User: A tryptophan sits on a strand in this binding site, with charged residues and a glycine-bearing loop nearby. The target is a HicB-like antitoxin domain-containing protein from Planctomycetia, and the binder is a 94-residue minibinder.

Target: MSIIEERKGEEVQPTSVEWTALSDLSNPPKFTYECRIYLLREDDGRYSAWLADLPGIASHGSTLNRAVENIKEAFIGALSVYQTRGSEVPWLARPEEKPTDALERWILVDA

Starting binder: SILGPFDSGPVFFIINEDNREPVLEFFKEVVDELKKLAPDLKEELEDLEKAYDELVDAVKNYGVSSWEANRAFARFLGKLQDVIEKYQESLARQ

This is the structural model for those sequences.
């Protein structure tokens, strides 16, 4: 995987495409997070899932429960990325607008 | 290979304002490579390309923090996983 630089209104800063494998989630949890998620059933019966309060974290599942479990793991992975980089987690001041047909759930994530 | 991140099973990605361009470029390269490696998966690759285009459009039209972009991202990741799984299955049968 190559590293790609990205600009954000200052001098050029290094950045990379980041990913987390399930096997890399090895640290013991320190905190419990309460996360608001949106879930939408797609035309093919699969669920799309994403966080309402933290952009850019999404997952999917063949059932509602699998999508919920997968978005928990995606959040843990994303939190690890932000913490490792020393970056502030960019929590939204207000949640994303919920699509009319989406379900809203509050979940607890130990991370 | 550009598919290396996927060798160990499911992966999770972040897309945000700081990395949107390199992330979308990376996924375009992944899609293009899958088209070369698994051309027999025509319908799956067409669905994947459409999902990629919808993600790009949602990010452009609504911003990377929008629900439109996040939903499109979820759909794209699902289609991507479908193609990668079928490609990996075809390799295992050889």
């Amino acid at each position: 995987m190559s590293i790609i630089e990205e600009r954000k209104g200052e001098e050029v800063q290094p950045t990379s495409v980041e990913w987390t494998a399930l096997s890399d989630l090895s640290n013991p949890p320190k905190f419990t997070y309460e996360c608001r998620i949106y879930l939408l059933r797609e035309d093919d019966g699969r669920y799309s899932a994403w966080l309402a309060d933290l952009p850019g974290i999404a997952s999917h599942g063949s059932t509602l429960n699998r999508a919920v479990e997968n978005i928990k793991e995606a959040f843990i992975g994303a939190l690890s990325v932000y913490q490792t980089r020393g970056s502030e987690v960019p929590w939204l001041a207000r949640p994303e607008e919920k699509p009319t047909d989406a379900l809203e759930r509050w979940i607890l994530v130990d991370a | 290979s550009i598919l290396g991140p996927f060798d160990s099973g499911p992966v999770f990605f972040i897309i945000n304002e700081d990395n949107r361009e390199p992330v979308l470029e990376f996924f375009k390269e992944v899609v293009d490579e899958l088209k070369k490696l698994a051309p027999d998966l025509k319908e799956e690759l067409e669905d994947l390309e459409k999902a990629y285009d919808e993600l790009v459009d949602a990010v452009k039209n609504y911003g990377v923090s929008s629900w439109e972009a996040n939903r499109a991202f979820a759909r794209f990741l699902g289609k991507l996983q479908d193609v990668i799984e079928k490609y990996q299955e075809s390799l295992a049968r050889q």

How do they fit together?

Model: Every structure and outcome here comes from computation, with no measured affinity behind it. The binder's third helix lies across that tryptophan, the target's W50, and forms salt bridges with the target's E42, D44 and R46. An early binder loop rests I14 against a target helix and makes a backbone hydrogen bond from I15 to the target's G56. Each mutant is compared with the reference, meaning the best design so far.

User: What does the swap D18H do in that early loop?

Model: Its predicted effect is negative. Neither residue holds a steady target contact. Elsewhere, binder W67 leaves target W50 while binder L77 gains target A58, but the contacts offer no direct explanation.

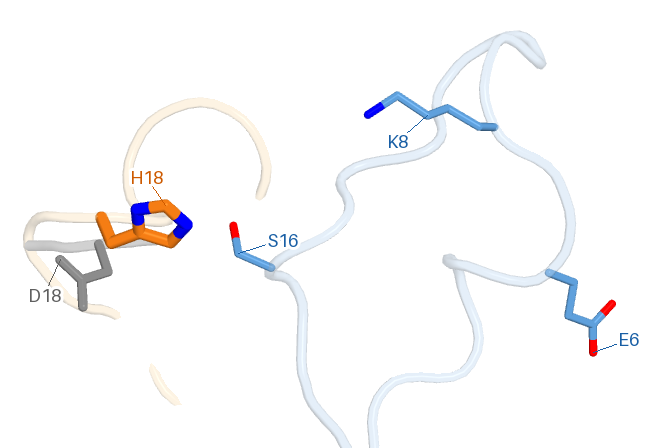
D18H near target E6, K8 and S16, with the old side chain gray, the new one orange and target residues blue. In every panel, a dashed line is a polar contact in that particular model; the description keeps to bonds found in a majority of the models.

User: And I15V, in the same loop?

Model: The calculation disfavors it. Valine keeps the backbone hydrogen bond to target G56, but the shorter side chain no longer rests against that glycine, and the binder shifts.

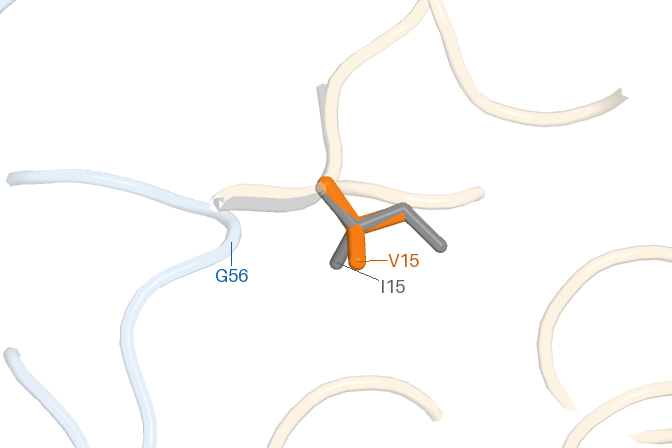
I15V beside target G56.

User: What about F12V in the loop, with E25L and F26P in the first helix?

Model: This mutant is predicted to destabilize the complex. Binder F12 has a backbone bond to target T20 and lies against L22, E73 and A74 there, while binder F26 meets target V17. The mutant sits differently and loses these contacts; position 25 has none either way. Proline may disturb the helix, though no swap is isolated.

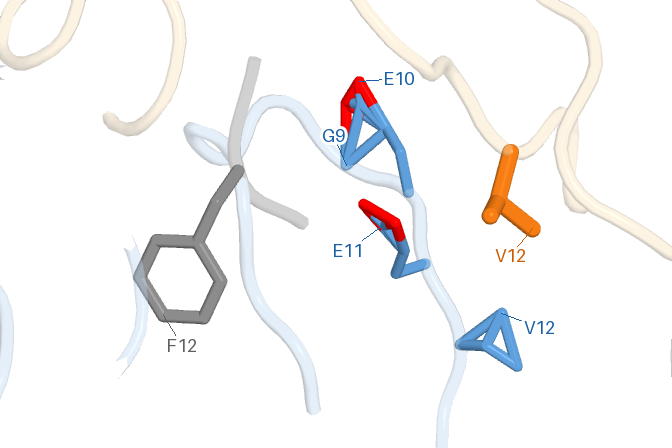
F12V with target G9, E10, E11 and V12, the old binder laid onto the new pose.

User: How do V11T, A74T and Q81H fare together?

Model: They are strongly disfavored. In the reference, these residues touch the target's W19, S48 and H60, respectively. The mutant cannot be placed reliably, so its contacts are unknown and the blame cannot be divided.

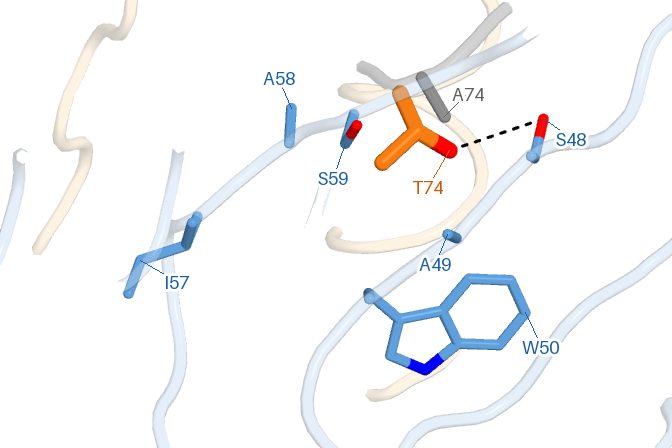
A74T among target S48, W50 and A58.

User: Take I14F, E25L and R71Q.

Model: The predicted effect is strongly negative. Binder I14 normally nestles against target A78, V81 and Y82, while binder R71 lies along target L40 and W50 and pairs with E42. Position 25 has no steady partner. A bulky ring or the lost charge could be responsible, but there is no dependable structure to check.

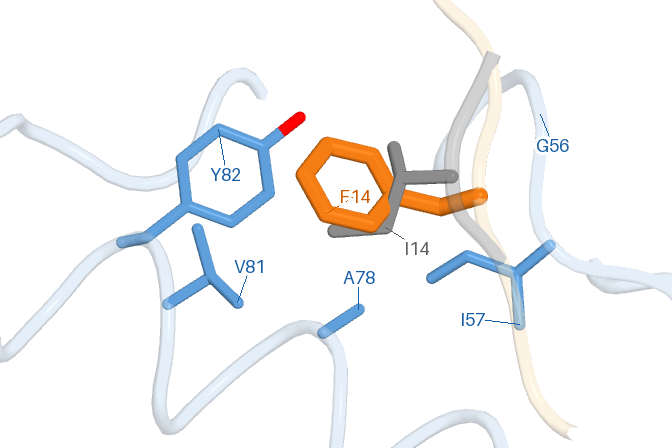
I14F with target A78, V81 and Y82.

User: What happens with I15F?

Model: It is predicted to destabilize the complex. The backbone bond to target G56 survives, but the packing there goes and the binder moves. Binder N70 and F73 also lose their contacts with G56, and binder S65 leaves target P55. The ring may be awkward to fit beside this loop.

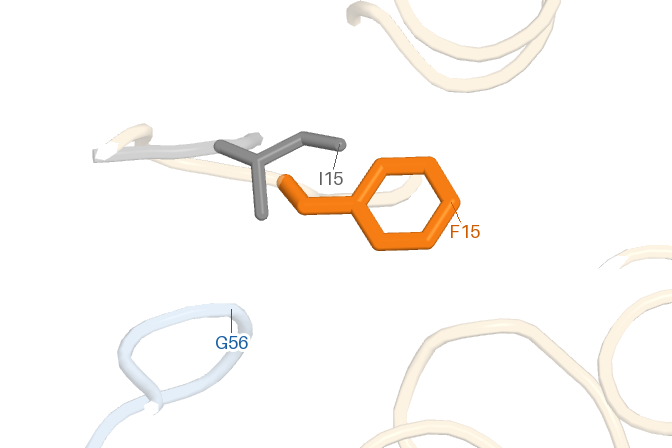
I15F beside target G56.

User: And N16Y and S66G in the loops, plus N70A in the third helix?

Model: This combination is disfavored. Tyrosine gives up a hydrogen bond to target Y82, and position 66 only grazes target E96 either way. Alanine still touches target W50 but drops the hydrogen bonds to target G56 and E96. The missing polar contacts plausibly contribute, alongside a shift in pose.

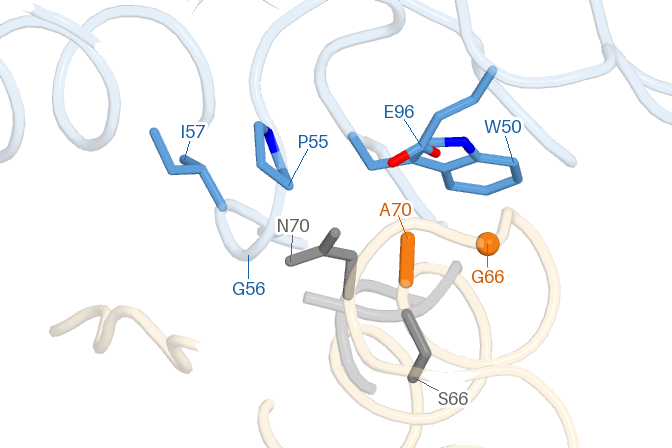
N70A and S66G with target W50, G56 and E96.

User: What comes of F12M, F13I and D18H?

Model: The effect is predicted to be negative. Methionine keeps most of the ring's contacts but loses target E73, isoleucine retains target V17 and W19, and histidine has no steady partner. D18H is disfavored alone, so the two lost rings need not be the cause.

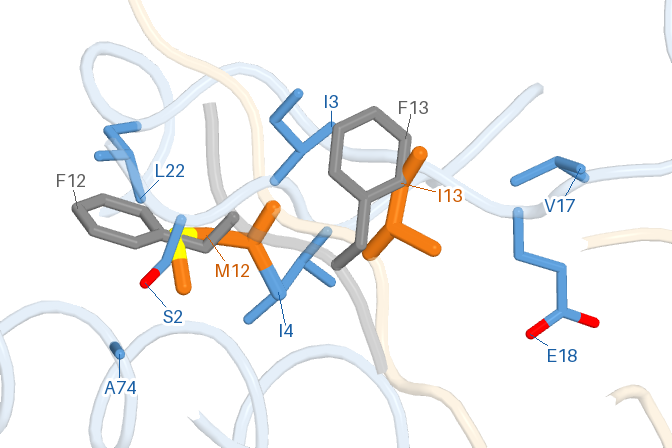
F12M and F13I with target V17, L22 and A74.

User: How about F73Y in the third helix?

Model: The calculation disfavors this swap. Phenylalanine lies against target G56 and A58, whereas tyrosine keeps only A58. The binder shifts and its W67 leaves target W50, suggesting that the added hydroxyl is hard to accommodate.

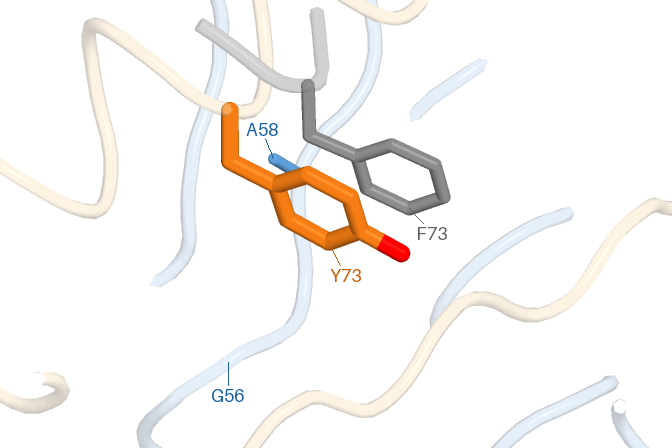
F73Y with target G56 and A58.

User: And next door, A74E?

Model: It is predicted to destabilize the complex greatly. The binder's alanine sits against target S48, and glutamate yields no trustworthy arrangement. A spot suited to a methyl group probably lacks room for a long, charged side chain.

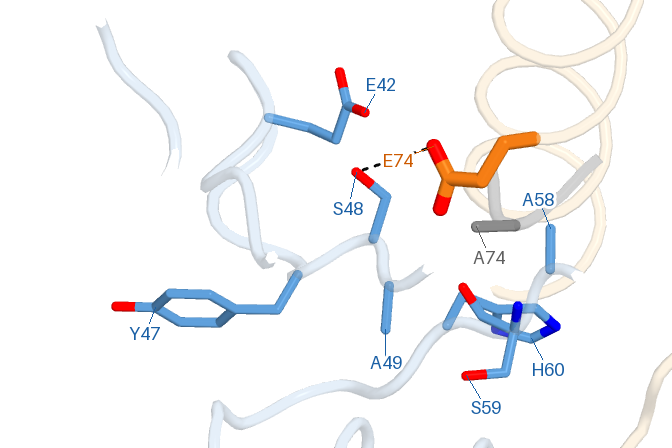
A74E with target E42, S48 and H60.

User: Suppose I14V, F73Y and A74Y come together?

Model: That mutant is heavily disfavored, and its placement is uncertain. It trims the side chain facing target A78, V81 and Y82 while enlarging those facing target A58 and S48. Any of these swaps could contribute.

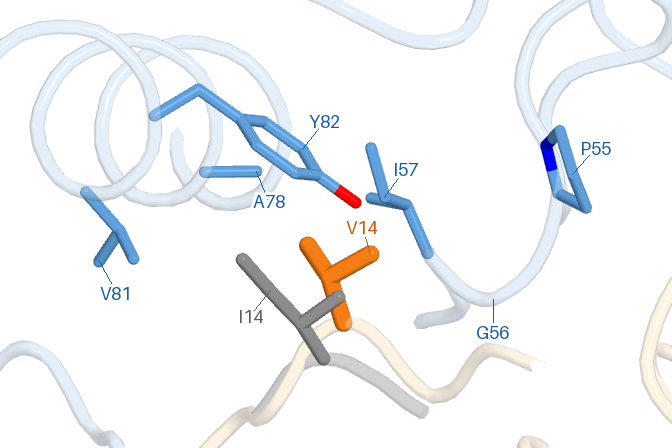
I14V with target A78, V81 and Y82, the mutant laid onto the earlier design's pose.

User: What does L77M do, further along the third helix?

Model: Its predicted effect is negative. Leucine brushes target A58 and H60, and methionine brushes only H60. Such light contacts do little to explain the result.

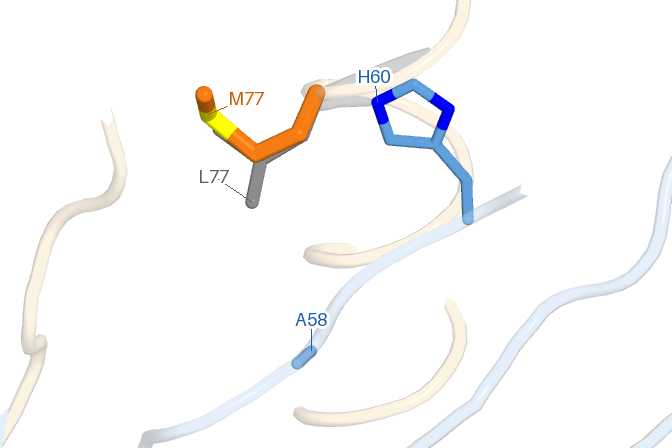
L77M with target A58 and H60.

User: What about A74Y alone?

Model: The calculation strongly disfavors it. Replacing the methyl against target S48 with a ring leaves no reliable pose. Glutamate and tyrosine differ chemically yet fare alike, which points to size, and the mutant containing A74T is consistent with that.

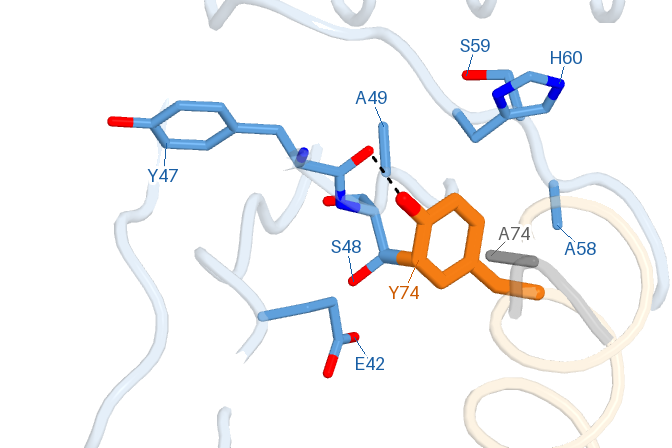
A74Y with target S48, A58 and H60.

User: And G78S, a helical turn onward?

Model: This swap is predicted to stabilize the complex, and the mutant becomes the reference. Glycine offers only a backbone hydrogen bond to target R46. Serine hydrogen-bonds to R46 and also rests against target H60, so it seems to fill a small polar space.

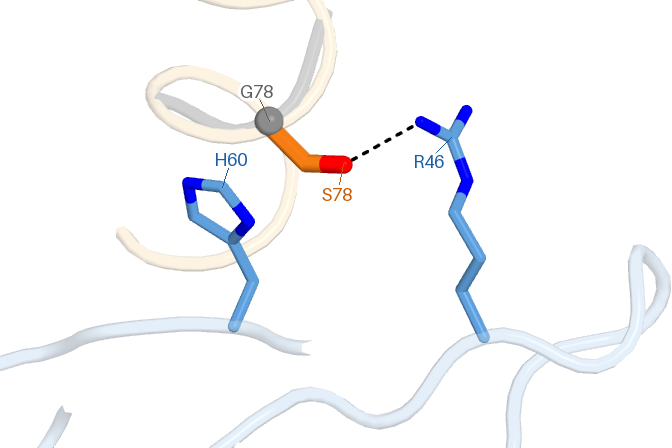
G78S with target R46 and H60.

User: With that serine in place, how does I15L fare?

Model: The predicted effect is about neutral, so the reference keeps isoleucine. Leucine holds the backbone bond to target G56 and loses the packing, as valine and phenylalanine do. Their penalties may therefore owe more to the shifts in pose that accompany them.

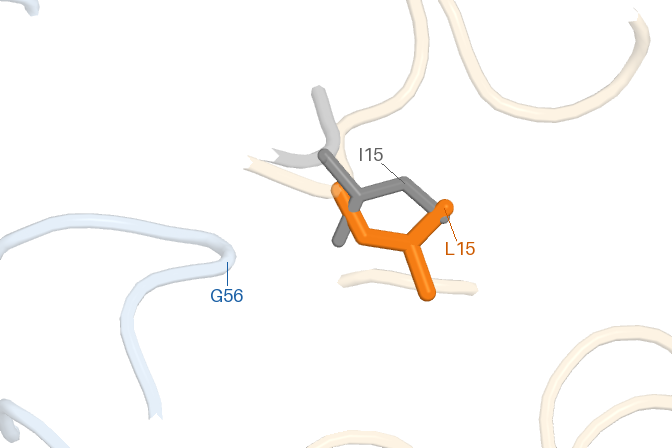
I15L beside target G56.

User: What about P22E in the first helix, with F73Q and K79R in the third?

Model: The calculation favors this mutant, and all three swaps enter the reference. Glutamine keeps the contact with target A58 and hydrogen-bonds to the backbone of target G56, which phenylalanine's ring cannot do. Arginine preserves the salt bridge to target D44, though near the like-charged target R46. Glutamate loses proline's faint contacts with target T15 and V17, and binder I15 stops packing against G56. The new hydrogen bond is a plausible reason, but its share is not isolated.

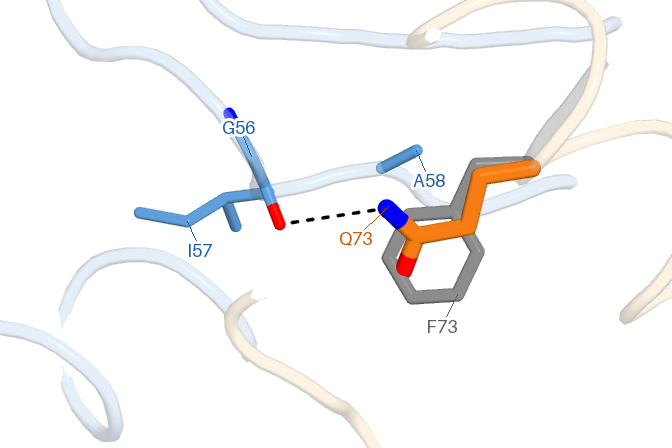
F73Q with target G56, I57 and A58.

User: What if R79D reverses that charge?

Model: It is predicted to destabilize the complex. Aspartate trades the bridge to target D44 for one to target R46. Meanwhile binder D82 loses its own bridge to R46, and binder Q81 its hydrogen bond to target H60. The two binder aspartates may be competing for one arginine.

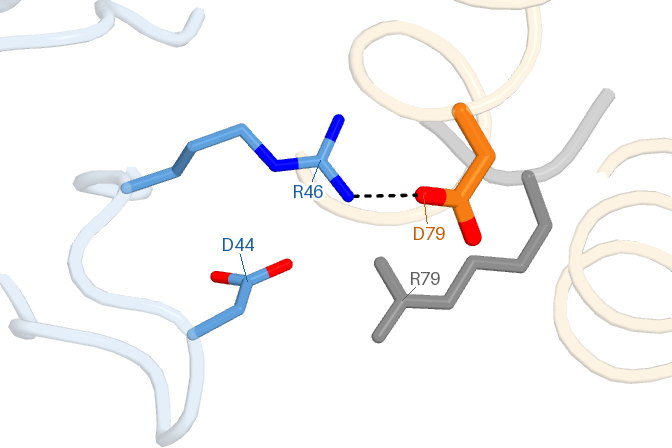
R79D with target D44 and R46.

User: Back in the loop, what does I14S do?

Model: The predicted effect is large and negative. Isoleucine packs against target I3, A78, V81 and Y82, while serine merely skims the area. The binder shifts, and its Q73 and Q81 lose their hydrogen bonds to the target. This patch appears to need hydrophobic bulk.

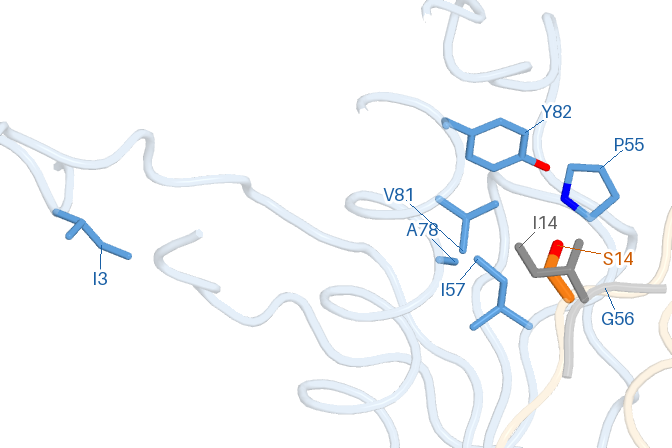
I14S with target I3, A78, V81 and Y82.

User: And N70D in the third helix?

Model: Its predicted effect is positive, and it is carried forward. Aspartate keeps the contact with target W50 and the hydrogen bond to the target's G56 backbone. The bond to target E96 gives way to a close pairing of like charges, normally a cost. However, binder W67 gains a backbone hydrogen bond to E96 and binder F12 reaches target V81, which may outweigh it.

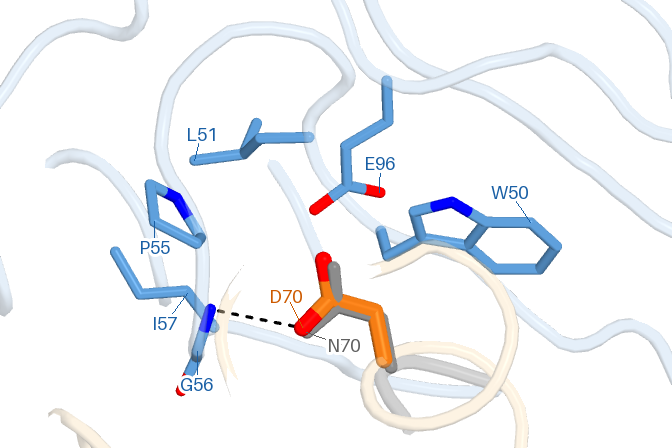
N70D with target W50, G56 and E96.

User: Which design comes out best overall?

Model: The one carrying P22E, N70D, F73Q, G78S and K79R. The calculation favors it greatly over the start, and its interface is modelled with confidence.

Final binder: SILGPFDSGPVFFIINEDNREEVLEFFKEVVDELKKLAPDLKEELEDLEKAYDELVDAVKNYGVSSWEADRAQARFLSRLQDVIEKYQESLARQ

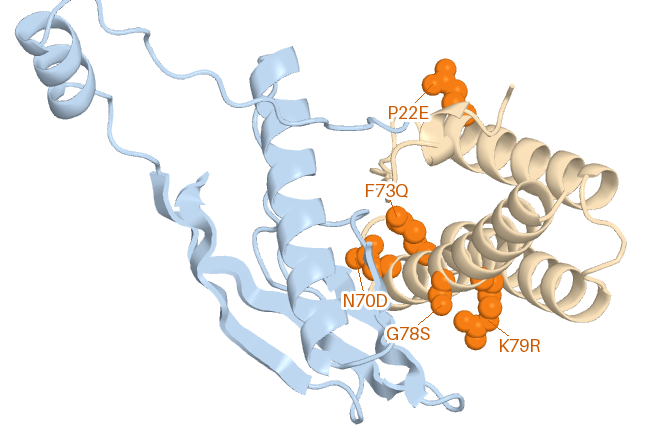
The final complex, with the target pale blue, the binder pale orange and side chains that differ from the start as orange spheres.

User: So what does this target want from a binder?

Model: The predictions favor a hydrophobic loop paired with a closely fitting helix. In the loop, binder F12 and I14 cover the target helix around A78 and V81, while isoleucine or leucine at 15 bonds through its backbone to target G56.

On the binder's helix, W67, D70 and R71 gather around target W50. The favored design has polar side chains at 70 and 73 that reach the target's G56 backbone, alanine at 74 against target S48, and serine at 78 beside target R46 and H60. Its charges complement the target's: binder R71 and R75 meet E42, binder R79 meets D44, and binder D82 meets R46.

The predictions weigh most heavily against enlarging binder position 74 or putting a small polar residue at 14. They also disfavor valine or phenylalanine at 15, histidine at 18, tyrosine at 73, methionine at 77 and aspartate at 79.